# Fitting a nanobody to a YhcH/YjgK/YiaL family protein

How do you grip a surface where exposed hydrocarbon sits right beside charged and polar groups? This site, on a YhcH/YjgK/YiaL family protein from Enterobacterales, mixes leucine, proline and alanine with arginine, glutamine and acidic residues, largely in loops and a short helix. A binder has to cover the greasy parts without stranding polar groups away from water. The structures and binding outcomes here are all computed, with no affinity measurements behind them.

Target sequence: LHTQPPDALRPEVHRQNVDVQFLVSGTELIGVAADSGDNVVHQELLAQRDILFYQDVADESWLTMQPGNFAVFFPQDVHRTACINQRPSEIRKVVVKIPLASFSA

Starting nanobody: QVQLVETGGGLVQPGGSLKLSCAASGSISDFLVVGWYRQAPGKQRELVATMSDYGTIYSEDSVKGRFTISRDNAKNTVYLQMNSLKPEDTAVYYCNALLDPGTGLQYWGQGTQVTVSS

Folding the sequences together gives this model.
């Protein structure tokens, strides 16, 4: 996976899963914002892949990810992943989806 | 389950032009980013040009002004117009379609050889 300019990527959320991302190699920026409920939907794939892409999001904070770092995104955490950190980079990451249903037990 | 097939590669003289095509077996309008990468012998695969579903274009500095990416969503096809070709452009060119940057879900074509030699 190669990083892209932030304006080529879309902010996303998941509704049924917690998203755990671990960076194995490379570097990326991840834009993060609380889900305001006011964002304009670009593409809804909740039934198919548990993902909702927004057109944009206000007030993003930026995570600089290095190898060995991980981040956890809950359903209210909007994230824009795979953004270029200074220069395009090939990245490898492990993504674990944890169903919310597994927390109700 | 999307297949990408590149065509249009070949042998061309320096200063010549080629147009690469990438036909997708599914709708390319659902991908966030489509683009072209290349790999010369003994080198890492590198980004050449990409286009987002917004229409945002990113190109490697060495090809800016010479290569133009475009897409035709109705034909499910991505193009790379390559002008003013140089010997250092010699590589296998790959089409890529990125579906989900969060998980890395993407599809690669098999590649097409471009050789720039006199």
């Amino acid at each position: 996976l190669h990083t892209q300019p932030p304006d080529a990527l879309r902010p996303e959320v998941h509704r049924q899963n917690v998203d755990v991302q671990f960076l194995v190699s490379g570097t990326e920026l991840i834009g993060v914002a609380a889900d305001s409920g006011d964002n304009v939907v670009h593409q809804e794939l909740l039934a198919q892949r548990d993902i909702l892409f927004y057109q944009d999001v206000a007030d993003e904070s930026w995570l600089t990810m290095q190898p060995g770092n991980f981040a956890v995104f809950f359903p209210q955490d909007v994230h824009r992943t795979a953004c270029i950190n200074q220069r395009p980079s090939e990245i490898r990451k492990v993504v674990v989806k944890i169903p919310l249903a597994s927390f109700s037990a | 389950q999307v297949q990408l097939v590149e065509t249009g590669g070949g042998l061309v003289q320096p200063g010549g032009s080629l147009k690469l095509s990438c036909a997708a077996s599914g709708s390319i309008s659902d991908f966030l980013v489509v683009g072209w990468y290349r790999q010369a012998p003994g080198k890492q695969r590198e980004l050449v040009a990409t286009m987002s579903d917004y229409g945002t274009i990113y190109s490697e500095d060495s090809v800016k002004g010479r290569f133009t990416i475009s897409r035709d969503n109705a034909k499910n096809t991505v193009y790379l117009q390559m002008n003013s070709l140089k010997p250092e452009d010699t590589a296998v060119y790959y089409c890529n379609a990125l579906l989900d940057p969060g998980t890395g879900l993407q599809y690669w074509g098999q590649g097409t050889q471009v050789t720039v030699s006199s």

Numbering runs sequentially along each chain, without antibody conventions. Edits are always on the binder, and each design is built from and compared with the running best.

## Y54→W

Binder Y54, in CDR2, lies against target R10 and hydrogen bonds to it and to the backbone of Q55. With tryptophan here, predicted affinity is about the same.

The indole spreads over target D7, A8, L9 and R10 and hydrogen bonds to the D7 backbone. The new contacts may simply offset the old hydrogen bonds. Tyrosine stays.

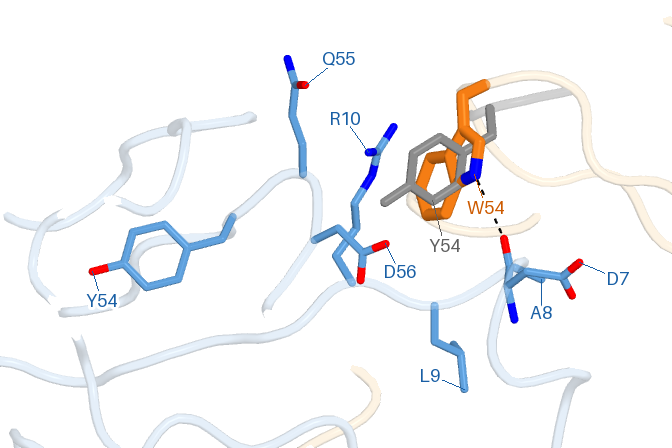
Binder Y54→W near target D7, A8, L9, R10 and Q55, with the old side chain gray, the new one orange and target residues blue. Only one of the repeated predictions is pictured each time, with dashes for its possible hydrogen bonds; only those that persist from model to model count as bonds in the text.

## Q106→Y

Q106 in CDR3 only grazes target L1. Replacing it with tyrosine is predicted to impair binding.

The ring makes fuller contact with L1, but binder T56 loses its hold on target D7 and A8, and binder P101 leaves target L9. The local gain seems to shift the nanobody at a cost elsewhere, and the edit is dropped.

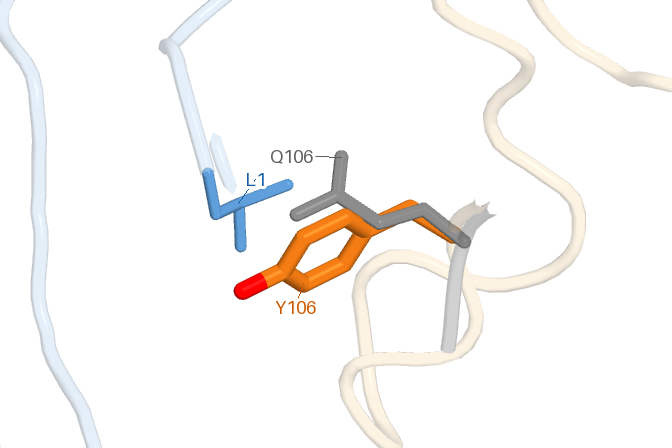
Binder Q106→Y beside target L1.

## L32→M and T56→I

L32 in CDR1 rests against target R10, while T56 in CDR2 touches target A8 and hydrogen bonds to the D7 backbone. With methionine at 32 and isoleucine at 56, predicted affinity rises.

M32 reaches target L9 and F53, hydrophobic partners that suit a long, flexible thioether. I56 gives up the hydrogen bond and sits against D7 and A8. Better nonpolar contact is a plausible reason, though this design cannot apportion the credit. Both edits enter the running best.

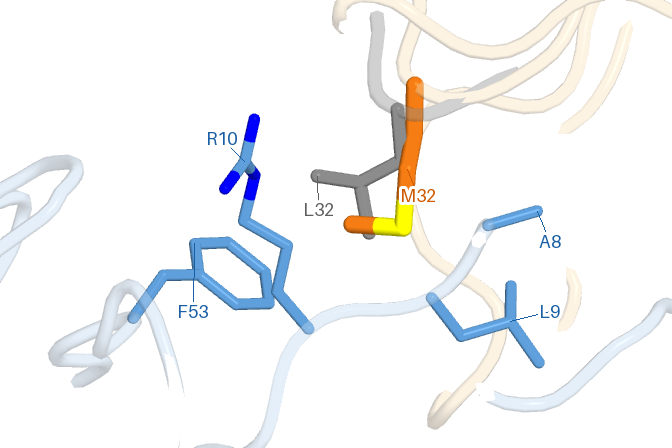
Binder L32→M with target A8, L9, R10 and F53.

## S52→P

S52 in CDR2 sits against target A8, in the short helix. Predicted affinity is lower with proline.

P52 still meets A8, and binder M32 picks up target R10, but binder I56 loses A8. Proline adds bulk and restricts the backbone, either of which could disturb how CDR2 lies along the helix. Serine is retained.

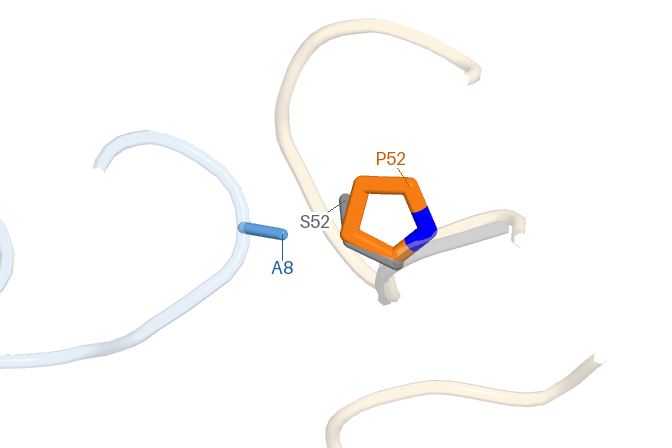
Binder S52→P next to target A8.

## S52→D

The same serine, in contact with target A8, now becomes aspartate. Predicted affinity falls sharply.

D52 keeps A8 and forms a salt bridge with target R10, while binder M32, R45 and Y54 also gain contacts. However, binder I56 comes off target D7 and A8, and binder T50 fits less closely against target Q4. As with proline, a larger residue appears to unseat its neighbors, and a salt bridge does not make up for it. The edit is discarded.

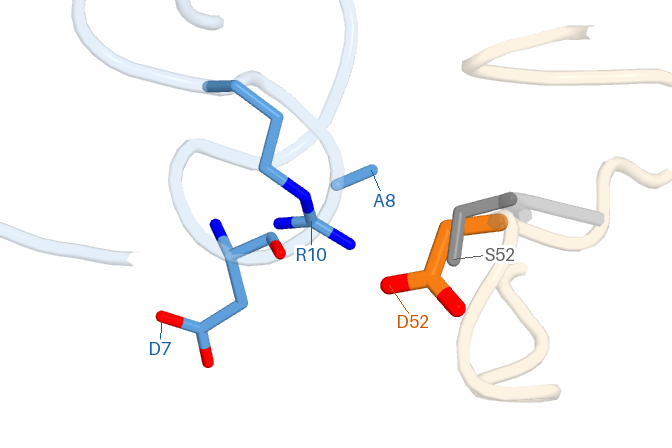
Binder S52→D among target D7, A8 and R10.

## Y54→M

In the running best, binder Y54 leans on target R10. Methionine in its place is predicted to improve binding.

M54 touches both A8 and R10, and binder M32 gains R10 as well. Arginine has a hydrocarbon stem that nonpolar side chains can cover while its charged tip stays available. Since tryptophan brought no gain, flexibility probably matters more here than surface area. M54 is carried forward.

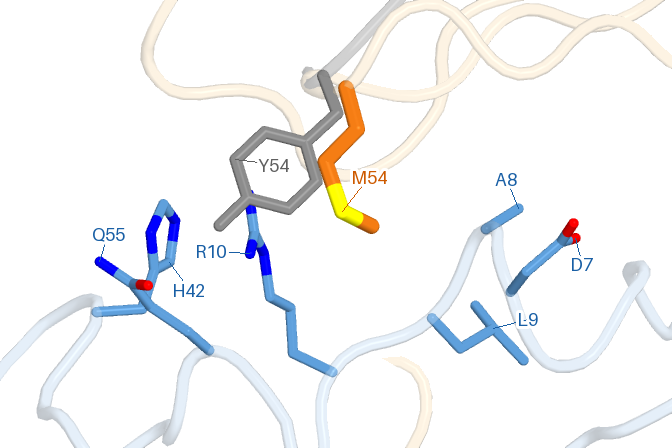
Binder Y54→M with target residues including A8, R10 and H42.

## M32→I and L98→Y

Binder M32 contacts target L9, R10 and F53, and L98 in CDR3 contacts target L1. Changing them to isoleucine and tyrosine gives much lower predicted affinity.

The complex cannot be modelled reliably, so there are no new contacts to interpret. Isoleucine's shorter reach or tyrosine's bulk could be responsible. Neither edit is kept.

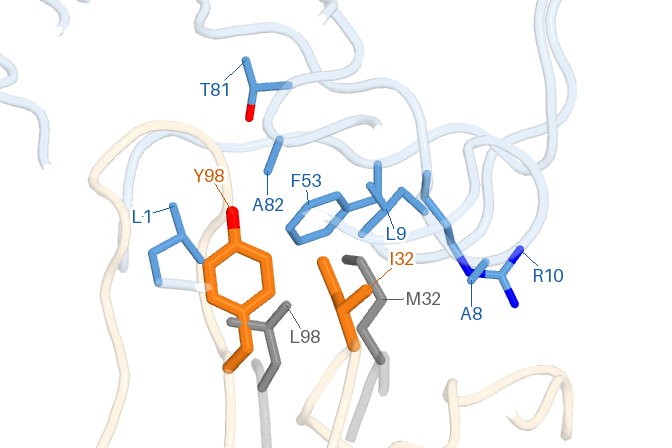
Binder M32→I and L98→Y with target residues including L1, L9, R10 and F53.

## T50→N

T50 in CDR2 both hydrogen bonds to target Q4 and nestles against it. Asparagine is predicted to impair binding severely.

N50 preserves a hydrogen bond to Q4 without the snug contact, while binder I56 loses target A8 and binder Y58 loses target I84. Threonine's compact, branched shape may allow that bond at a spacing that suits the rest of CDR2. It stays.

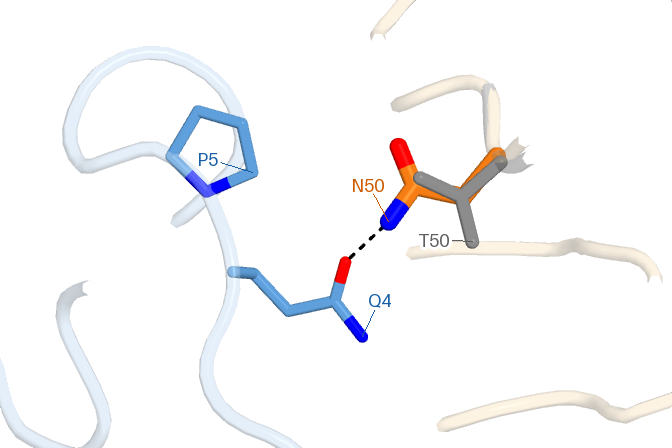
Binder T50→N near target Q4 and P5.

## D53→G and Y58→R

Binder D53 forms a salt bridge with target R10 and a hydrogen bond with H42. Y58, also in CDR2, covers target P5, I84 and P88. With glycine at 53 and arginine at 58, predicted affinity drops steeply.

G53 hardly reaches R10. R58 keeps P88 and hydrogen bonds to the target T3 backbone, but leaves P5 and I84. Losing the charge pair or uncovering the hydrophobic patch could each be costly, and the two effects cannot be separated. Both edits are dropped.

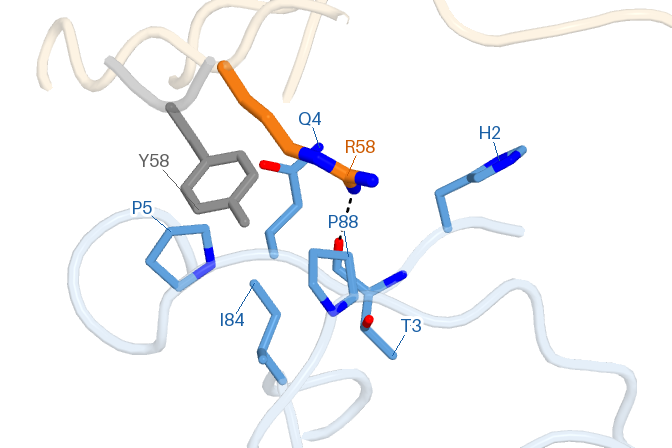
Binder Y58→R with target residues including T3, P5, I84 and P88.

## Y58→L

Here binder Y58, on target P5, I84 and P88, changes alone to leucine. Predicted affinity is higher.

L58 keeps the same partners, and binder framework residue L47 gains target H2, although binder T50 sits less closely against Q4. Proline and isoleucine offer aliphatic surfaces, which a smaller aliphatic side chain may fit more comfortably than a phenol. L58 joins the running best.

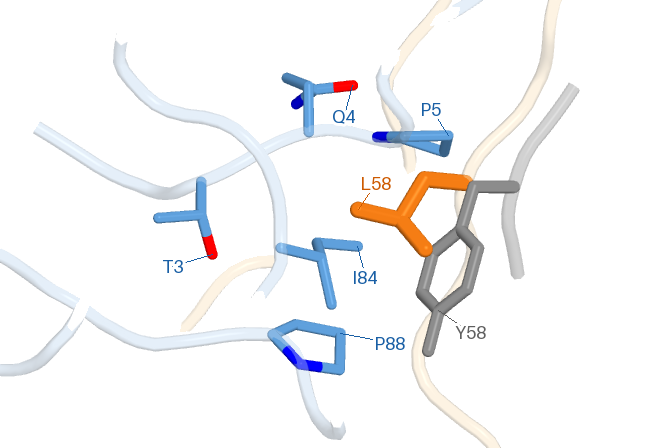
Binder Y58→L with target residues including P5, I84 and P88.

## S52→F

Binder S52, still against target A8, is replaced by phenylalanine. The result is a large fall in predicted affinity.

No trustworthy binding arrangement emerges. Together with proline and aspartate, this suggests there is little room beside the helix, whatever the side chain's polarity. Serine remains.

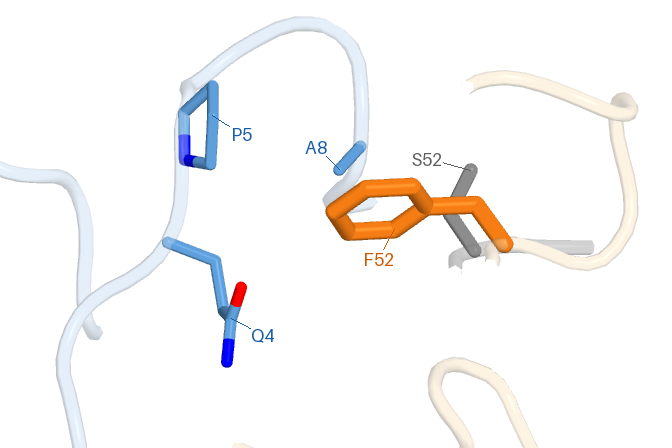
Binder S52→F near target Q4, P5 and A8.

## I56→Y

Binder I56 lies along target D7 and A8. Putting tyrosine there is predicted to impair binding.

Y56 touches the same residues, so the contacts do not explain the loss. A large ring may just fit this small helical surface poorly. The running best keeps isoleucine.

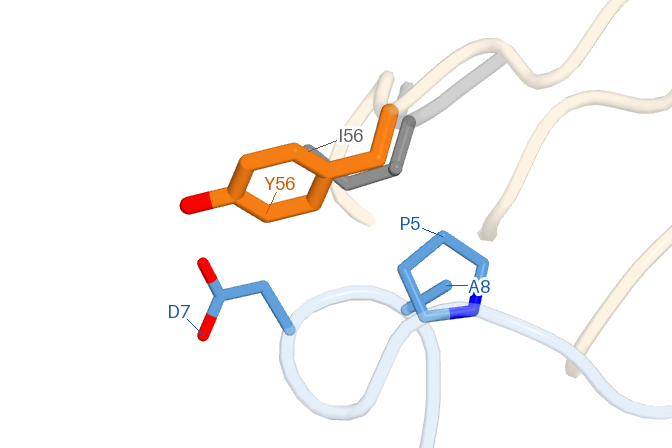
Binder I56→Y beside target P5, D7 and A8.

## L105→F

L105 in CDR3 rests on target R49. Phenylalanine leaves predicted affinity essentially unchanged.

F105 also rests on R49, while binder I56 gains target P5 and binder L58 gains target Q4. Aromatic rings can stack with arginine, but leucine seems to serve equally well here and is retained.

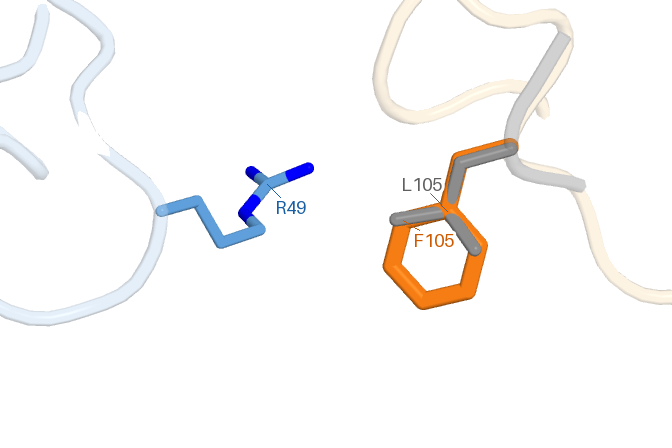
Binder L105→F against target R49.

## S52→R and P101→M

Binder S52 touches target A8. P101 in CDR3 contacts target L9 and makes a backbone hydrogen bond to K93. With arginine at 52 and methionine at 101, predicted affinity is far lower.

The nanobody cannot be placed with confidence. Arginine fits the pattern of larger residues faring badly at 52, so this design says little about P101 itself. Neither edit is carried forward.

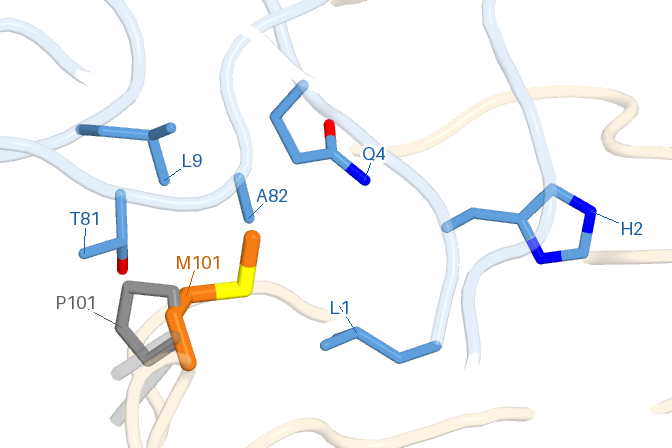
Binder P101→M with target residues including L1, L9, T81 and A82.

## V33→Q

V33 in CDR1 sits against target Q4. When it becomes glutamine, predicted affinity falls.

Q33 still touches Q4, and binder D30, L58 and L99 gain contacts with target Q43, Q4 and R49 respectively. Those gains do not account for the outcome. One possibility is that the new amide is partly buried without a hydrogen-bond partner. Valine stays.

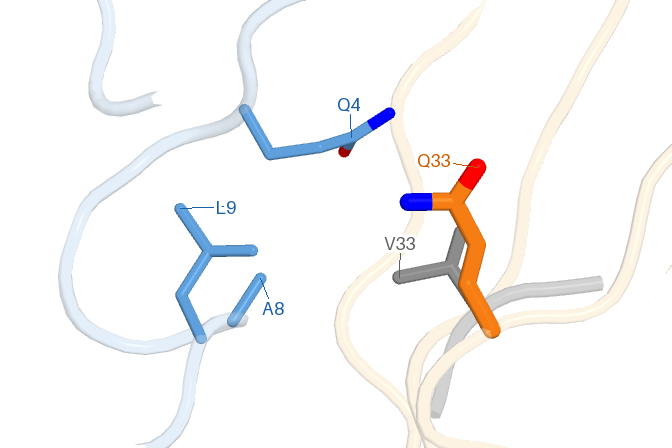
Binder V33→Q near target Q4, A8 and L9.

## I56→T

Binder I56, on target D7 and A8, reverts to the original threonine. Predicted affinity holds about steady.

T56 restores the hydrogen bond to the D7 backbone and touches P5, D7 and A8. Either small, branched residue seems to work. This suggests that L32→M supplied most of the earlier paired gain, although positions 54 and 58 have since changed. The running best keeps I56.

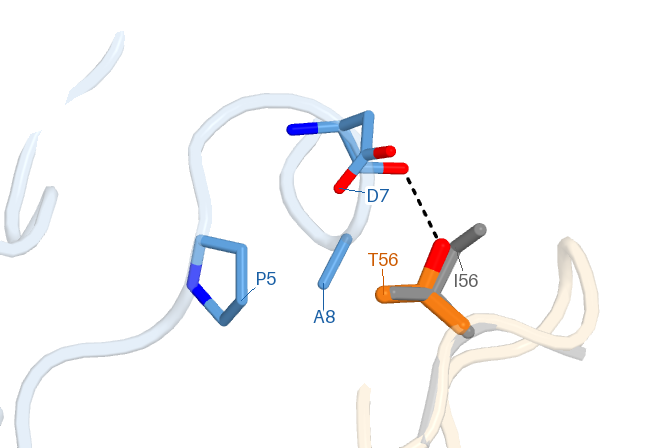
Binder I56→T with target P5, D7 and A8.

## D100→T and G102→L

In CDR3, D100 touches target F53 and lies near the like charge of E12, while G102 makes a backbone hydrogen bond to target T81. Threonine at 100 with leucine at 102 is predicted to impair binding greatly.

T100 keeps F53 and removes the charge conflict. L102 meets target E12, Q21 and V95, but the backbone bonds from position 102 to T81 and from binder P101 to target K93 disappear. Leucine may push the loop out of position, though neither edit is tested alone. Both are dropped.

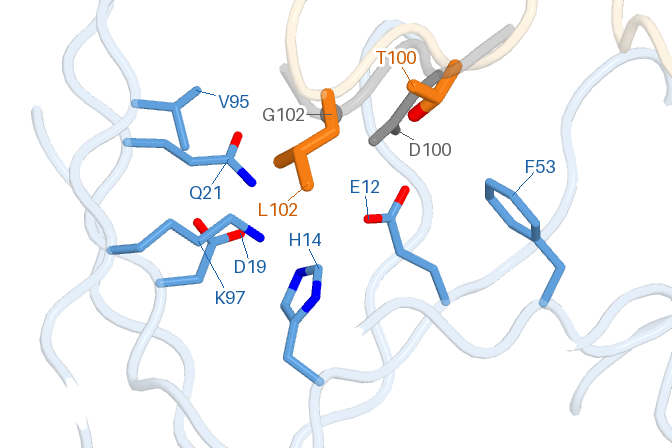
Binder D100→T and G102→L with target residues including E12, Q21, F53 and V95.

## What this target wants from a binder

The best design overall carries L32→M, Y54→M, T56→I and Y58→L. Its predicted affinity is far higher than the starting nanobody's, and its interface is modelled with confidence.

Final sequence: QVQLVETGGGLVQPGGSLKLSCAASGSISDFMVVGWYRQAPGKQRELVATMSDMGIILSEDSVKGRFTISRDNAKNTVYLQMNSLKPEDTAVYYCNALLDPGTGLQYWGQGTQVTVSS

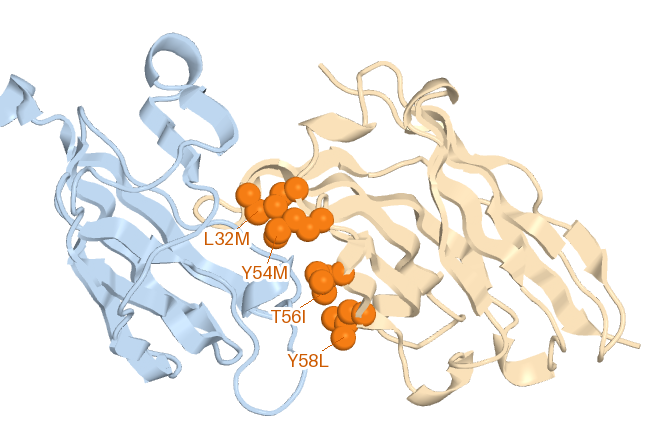
The final complex, with the target pale blue, the binder pale orange and side chains that differ from the start as orange spheres.

The predictions favor nonpolar, nonaromatic side chains around the target's N-terminal stretch: methionine at binder 32 for target L9, R10 and F53, methionine at 54 for A8 and R10, and leucine at 58 for P5, I84 and P88. Close to target Q4 and the short helix, they favor compact residues: V33, T50, S52, and isoleucine or threonine at 56. Binder 105 accepts leucine or phenylalanine against target R49.

Binder D53 pairs with target R10 and H42, L98 covers target L1, and the backbones of P101 and G102 bond to target K93 and T81. These look worth preserving, though each was changed only alongside another edit.

The predictions argue against enlarging binder 52, putting amides at 33 or 50, and placing tyrosine at 56 or 106. An added salt bridge or contact is no guarantee of higher predicted affinity, especially when it pulls CDR2 off the helix or costs CDR3 its backbone hydrogen bonds.